Side-chain replacements in a minibinder for L-threonylcarbamoyladenylate synthase

The target is L-threonylcarbamoyladenylate synthase from Cyanophyceae: MQTKTAKRSSNLIPEIARYLAAGEVVVLPTDTVYALVADAFNPDAVAKLKQLKQITHLQPMTVLTHQEKAAQIVEVSRSAAQMMSHFPYPVTMIMPAKATLPESITNGFKNVFVVCPDRFMYDLIAYVPNPMVCAAAAVSSDVKVKTFDMAMQFFDGKVPLIVDGGKSSYGRSGTLVDFSLDVPTIMTFGPVSLDDLRPLVPGIVIASHLMK

The starting minibinder is: SEEERRRRWEDHILRVIHVGYAILEFSEDPEIKREIRRRLREHAEHMERNRGRLDPAFAERARRAFEETLERFSR

Here is the predicted structure of the unmutated complex.
Amino acid sequence: MQTKTAKRSSNLIPEIARYLAAGEVVVLPTDTVYALVADAFNPDAVAKLKQLKQITHLQPMTVLTHQEKAAQIVEVSRSAAQMMSHFPYPVTMIMPAKATLPESITNGFKNVFVVCPDRFMYDLIAYVPNPMVCAAAAVSSDVKVKTFDMAMQFFDGKVPLIVDGGKSSYGRSGTLVDFSLDVPTIMTFGPVSLDDLRPLVPGIVIASHLMK
Amino acid sequence: SEEERRRRWEDHILRVIHVGYAILEFSEDPEIKREIRRRLREHAEHMERNRGRLDPAFAERARRAFEETLERFSR
């Protein structure tokens, strides 16, 4: 397969949407890390993404959504809505899945991950009719794909499109916050801290394993 | 009821696997990752000692999920 490359631009969004609608998996830049992206409601596309990411386990997936579309696929608490009102933001949210999300996304889990890390992803979410599933564009947790050259190294010839966004500005996964609990709880830190999050989501706490 | 207690325990096991995986995938702190691997092993061992109280198909899926998560993040 020959991979097309193109520089990140809002003008590219309609073309990306056509790849997704065709059931293709694409590699897109984000401010956190480069991501594999597919239409979440296309089971063949989700299977391709899992194969490219080498997901062989019972694991929940990550979906790209934002405040205006999230209720289609996840249960949105008051605190989760507060967090989403600040999207785009480099936070990974654990949220309860609705029955509208296919088993191929939930993999038997009650929760999924939700992200919207930057303006480009926000605008793409707003444009496409279906939710998107994503995964970090890497085959191991030890390798963070944060440049276009790395994305090409791992995925050239394996996907029809890799978008060049240069270097990811954060270069790491978003801060993980569990919104499926009664109290929103930071589970691990990424680029944003408790001090950053507390004014955005009053009452947010850190998990006990972080208090040492 | 026993059915409700079994379901609550199964839900807890799934949450442990889900959150454990997420921390291992997203954390860059080796001390946190080491502690989470330790906790996952403890939960997996506890589940195995009490496997007879779970749905057999669920228990086998959970065992595989624990094992594969620990293998993926063994470094």

All structures and binding outcomes here are computed predictions, with no experiment behind them.

Is making D11->K and S27->T in the starting binder favourable or unfavourable for binding? Unfavourable, in the prediction, so the start remains the baseline, the best design so far. Binder D11 forms a salt bridge with target K110, whereas lysine brings a like charge and only grazes it. T27 keeps serine's hydrogen bond to target T188 but sits less snugly. The charge reversal is a plausible cause, though this step cannot separate the replacements.

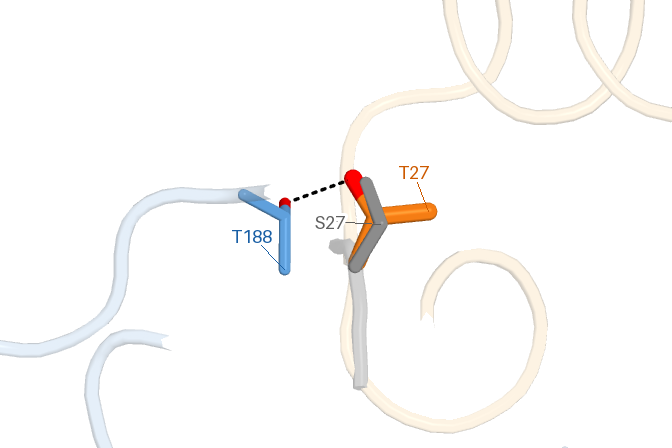
S27->T beside target T188, with the old side chain in gray, the new one in orange and the target in blue. The close-ups each come from a single predicted structure, whose polar contacts are dashed; the text follows the consensus of the predictions, so the two can differ.

True or false: would I36->L, R61->W and R72->E cost the binder some binding? True, predicted binding falls, and the baseline stays. L36 reaches target M211, W61 lies against target L58 and F109, and E72 meets target H57 while removing a positive charge near target K53. These look like gains, and the loss of binder E68's hydrogen bond to target H57 does not clearly explain the result.

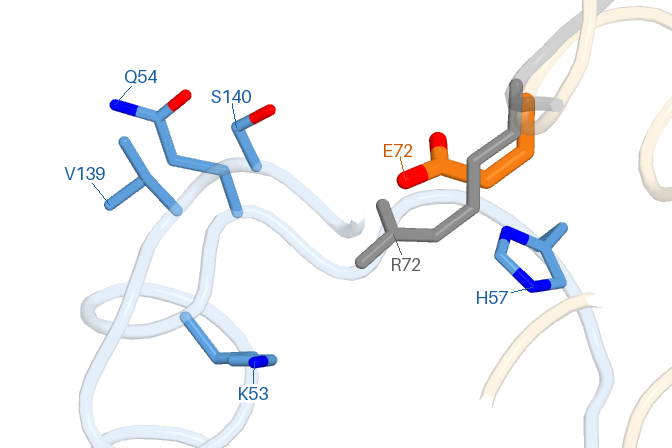
R72->E near target K53, Q54 and H57.

Do R15->Y and E28->D help or harm binding? They help, according to the prediction, and both enter the baseline. On the binder's first helix, Y15 trades arginine's salt bridge with target D178 for a hydrogen bond and close contact, while still touching target L181. In the following loop, the shorter D28 keeps the salt bridge to target R172 and adds one to K144. Either replacement could supply the gain.

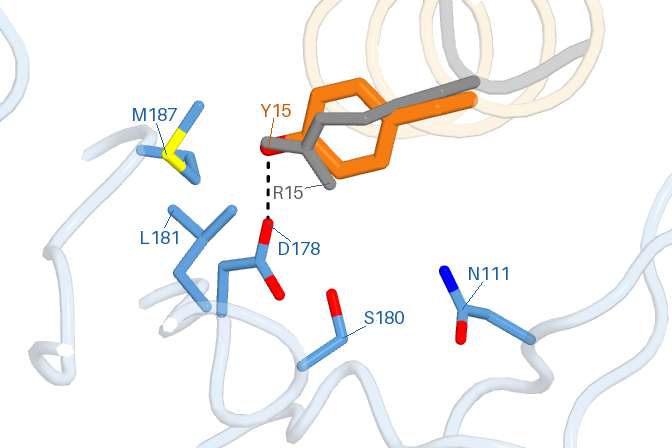
R15->Y beside target D178 and L181.

Would a variant with Y15->F and Y21->R be preferred over this baseline? No, the baseline is predicted to bind far better. Without a hydroxyl, F15 cannot hydrogen bond to target D178. R21 hydrogen bonds to target Q59 and the L58 backbone, but gives up the ring's contacts with target P60 and F113. Binder S27 also loses hold of target T188, so the damage may be spread across several sites.

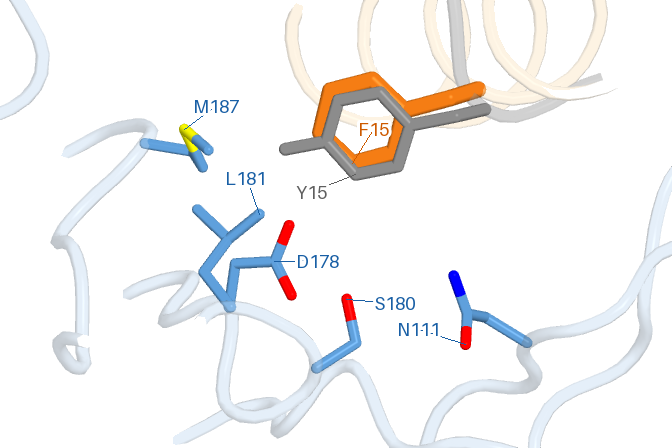
Y15->F beside target D178 and L181.

Are L14->F and I23->W favourable or unfavourable? Strongly unfavourable for modelled binding, and neither is kept. L14 rests against target F109, which the larger phenylalanine only skims. W23 retains target M187 and H209, adding T188 and a hydrogen bond to the M187 backbone, but binder I32 loses target L210. The extra bulk may disturb the fit of the first helix.

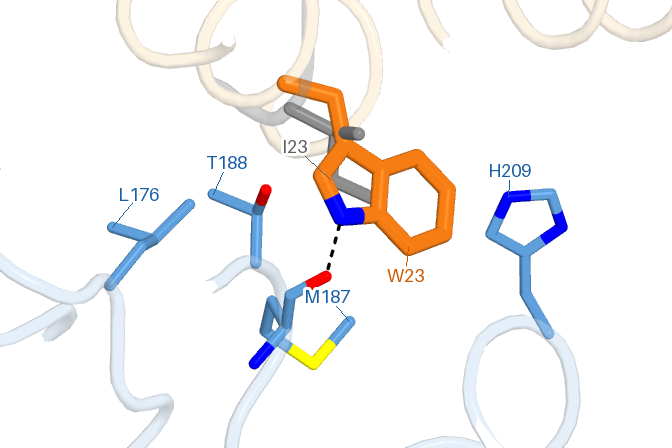
I23->W among target M187, T188 and H209.

Is it true that Y15->R and S27->F would give up some binding? Yes, binding is predicted to weaken, and the baseline holds. R15 restores the salt bridge to target D178. F27 spreads over target S173, L176, T188 and F189 but lacks serine's hydrogen bond. Its neighbours appear to pay for the ring: binder F26 loses target L176, and binder D28 its salt bridge to target R172.

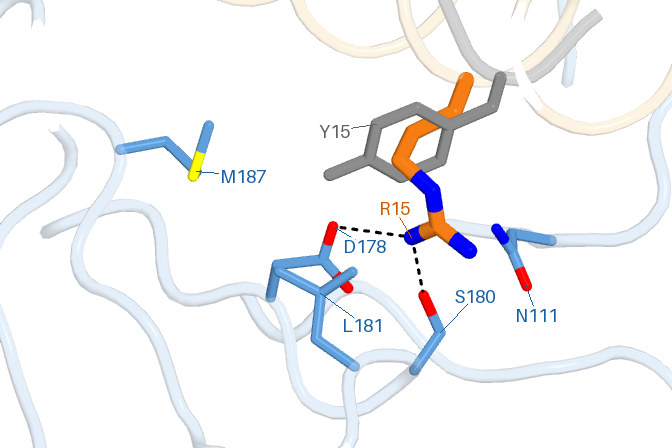
Y15->R beside target D178 and L181.

Do I17->K, I23->T and F26->L help or harm? They harm predicted binding badly, and all are dropped. K17 stays against target F109 and adds a hydrogen bond to the target's L58 backbone. However, T23 exchanges target M187 and H209 for T188, and L26 keeps only target L176, where phenylalanine also covers T92, F113 and S173. Shrinking these hydrophobic side chains probably leaves the surface poorly filled.

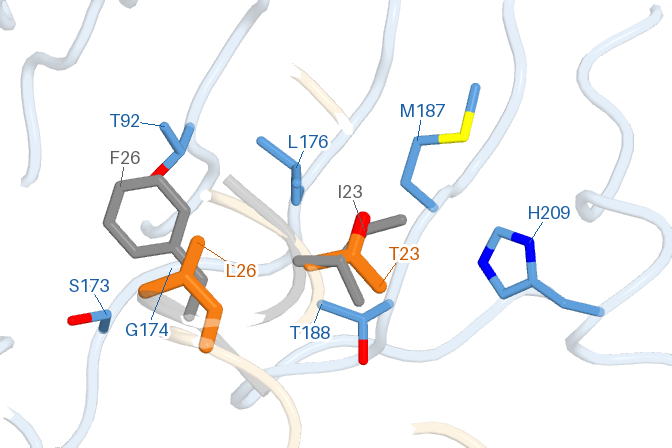
F26->L and I23->T with target T92, L176, M187 and T188.

Would D11->Q with Y15->V engage the target better than the baseline? No, the computed binding is far worse. Neither new side chain makes a lasting contact, so the salt bridge to target K110 disappears along with the tyrosine's hold on target D178 and L181. Glutamine lacks the charge, and valine probably lacks the reach.

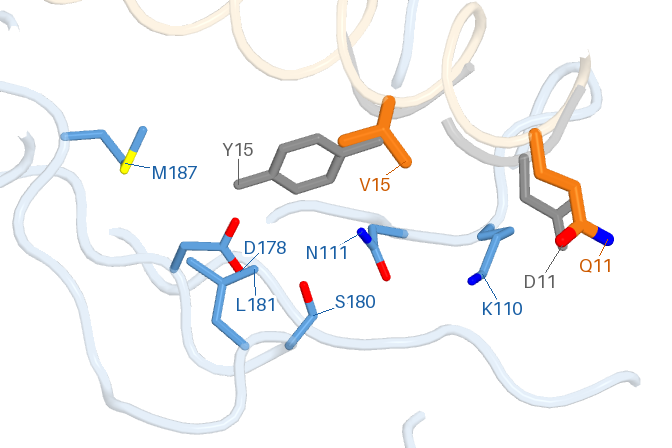
Y15->V and D11->Q with target K110, D178 and L181.

Is the pairing of H18->W and A22->W favourable or unfavourable? Favourable, as modelled, and both join the baseline. In the middle of the first helix, W18 keeps target P60 and F109 but leaves N111, V112 and F113 for L58 and Q59. W22 keeps target F113 and exchanges L176 for Q59. Binder E25 also gains a salt bridge to target K53. Broader coverage of the target loop around Q59 may contribute, but neither tryptophan is tested alone.

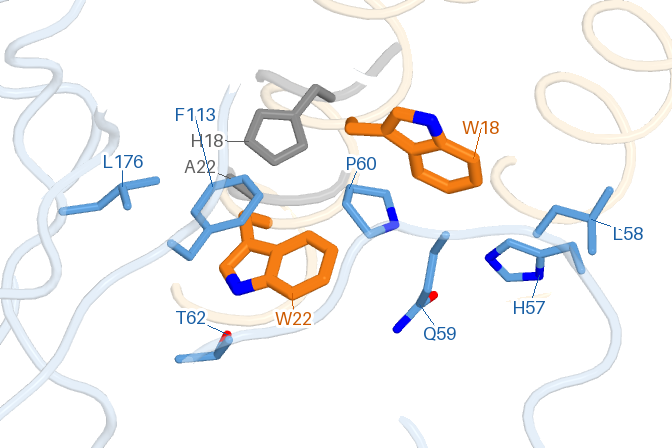
H18->W and A22->W with target L58, Q59, P60 and F113.

True or false: would D11->S, D28->E and R39->V weaken binding? True, in the prediction, so they are set aside. S11 reduces the salt bridge with target K110 to a hydrogen bond, while E28 leans on target R172, which D28 only brushes in this baseline. On the second helix, V39 exchanges arginine's contacts with target S208 and H209 for M211. The whole binder shifts, making blame hard to assign.

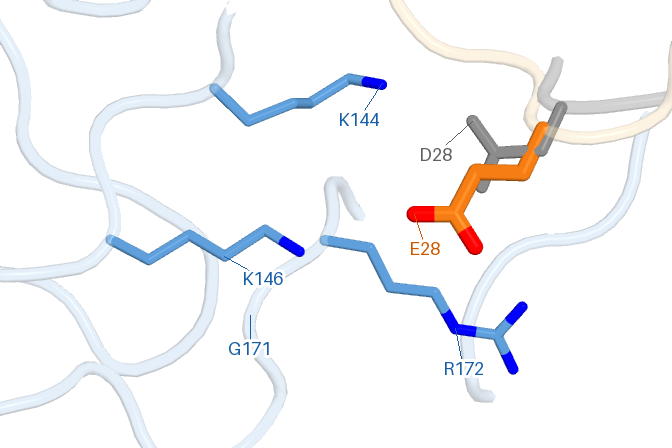
D28->E near target K144 and R172.

Do R39->K and E68->L help the binder or harm it? They do considerable harm to predicted binding, and the baseline stays. Lysine preserves the charge but loses arginine's hydrogen bond to target S208 and most of its contact with H209. On the third helix, E68 touches target T56, whereas leucine finds no stable partner. Binder W18 also leaves target L58 and Q59, suggesting effects well beyond the replaced residues.

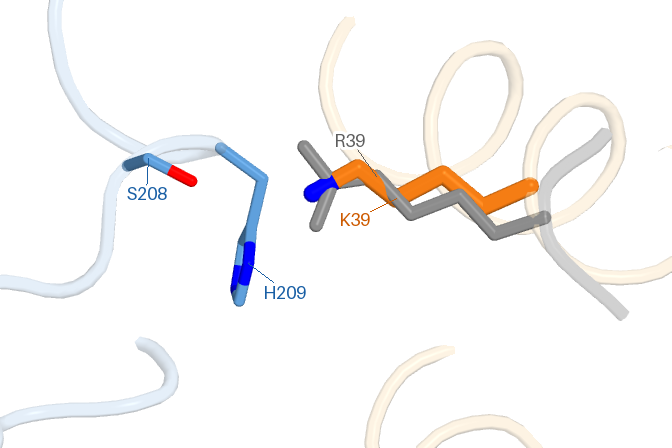
R39->K beside target S208 and H209.

Would a variant carrying I32->L, R39->Q and R72->K be preferred? No, the baseline is expected to bind better. L32 loosens the contact with target L210, and Q39 leaves target S208 and H209 for M211. K72 keeps the backbone hydrogen bond to target S141 and no longer sits close to K53. The binder shifts and its I23 loses target M187, which may outweigh any relief of repulsion.

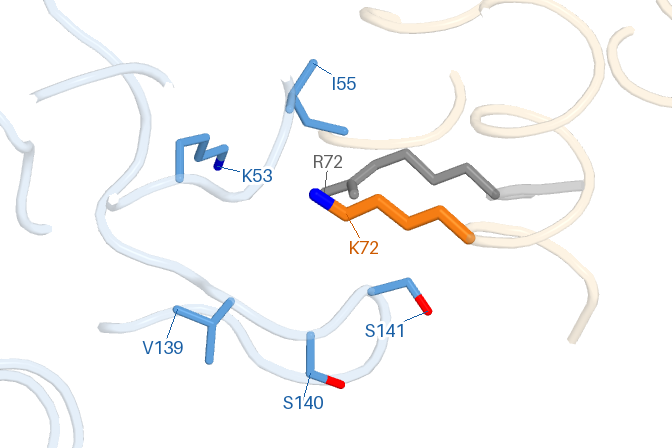
R72->K near target K53 and S141.

Are I23->V and E68->L favourable or unfavourable together? Very unfavourable for computed binding, and neither is retained. V23 still touches target M187 and adds T188, but L68 again loses target T56. As in the other step containing E68->L, binder Y15 loses target L181 and binder W18 leaves target L58 and Q59. The repetition casts suspicion on E68->L without isolating it.

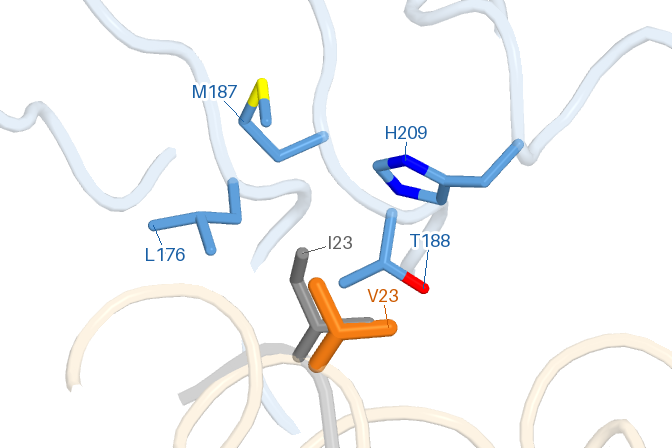
I23->V beside target M187 and T188.

Is it true that Y21->F, W22->A and R72->E would cost binding? Yes, a loss is predicted, and the baseline is unchanged. F21 touches target H57 and Q59 but cannot make tyrosine's hydrogen bond to Q59, and A22 keeps target F113 while losing Q59. E72 hydrogen bonds to target S141 and removes the like charge near K53. A looser hold around target Q59 may outweigh that benefit.

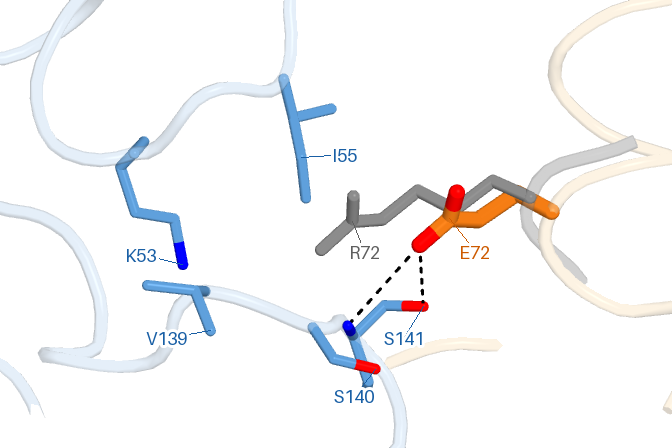
R72->E near target K53 and S141.

Do W18->H, W22->G and I32->L help or harm? They help predicted binding, and all are carried forward. H18 nestles among target P60, I94, F109, N111, V112 and F113, hydrogen bonding to the N111 backbone. G22 gives up nearly all of tryptophan's contact, but binder I17, Y21 and F26 regain target F109, P60 and F113, respectively. L32 touches target H209 as well as L210. Removing both bulky rings may let the helix settle, though the credit belongs to the combination.

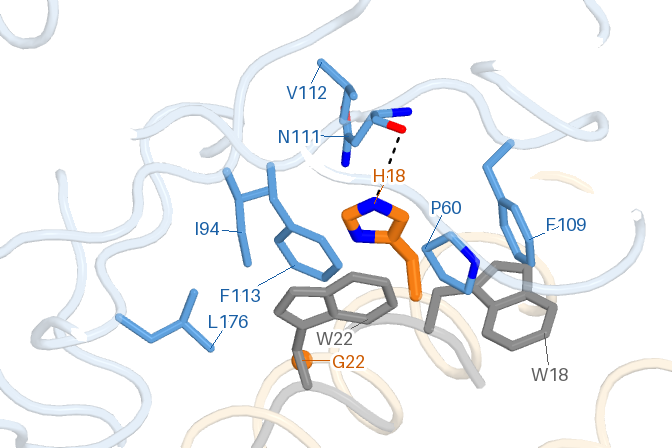
W18->H and W22->G with target P60, F109, N111 and F113.

This variant is the best of the series and is predicted to bind far better than the start, from which it differs by R15->Y, A22->G, E28->D and I32->L. Its sequence is: SEEERRRRWEDHILYVIHVGYGILEFSDDPELKREIRRRLREHAEHMERNRGRLDPAFAERARRAFEETLERFSR

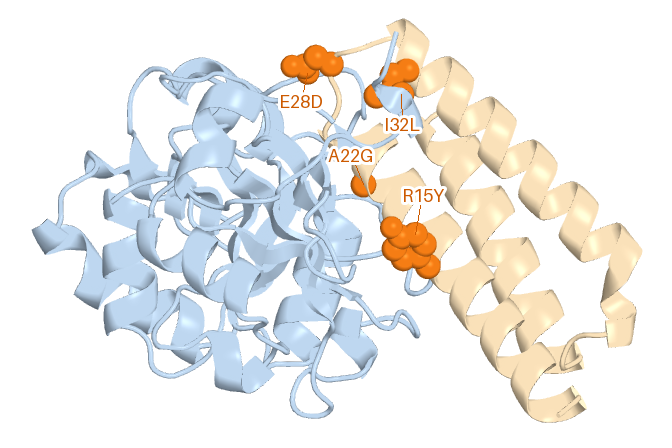
The final complex, with the target in pale blue, the binder in pale orange and side chains that differ from the start as orange spheres.

The predictions favour a binder whose first helix lays hydrophobic and aromatic side chains across the target: L14 and I17 against target F109, Y21 against Q59, P60 and F113, V19 and I23 against M187, and F26 against T92, F113 and L176. Binder positions 18 and 22 are best considered together. Paired tryptophans beat histidine with alanine, but histidine with glycine, accompanied by L32, ranks higher still.

Around that core, the favoured polar residues are an acidic D11 for target K110, Y15 with its hydroxyl for target D178, a small S27 for target T188, a short acidic D28 for target K144 and R172, and E68 for target T56.

Because replacements always come in groups, the warnings are inferences. The predictions disfavour removing the charge at binder position 11 or exchanging its Y15, S27 or R39, and every variant that replaces I23 or puts leucine at 68 falls far behind. Replacing binder R72 never comes with a gain, despite its closeness to target K53. Above all, they argue against adding contacts at one position at the expense of how the rest of the binder fits.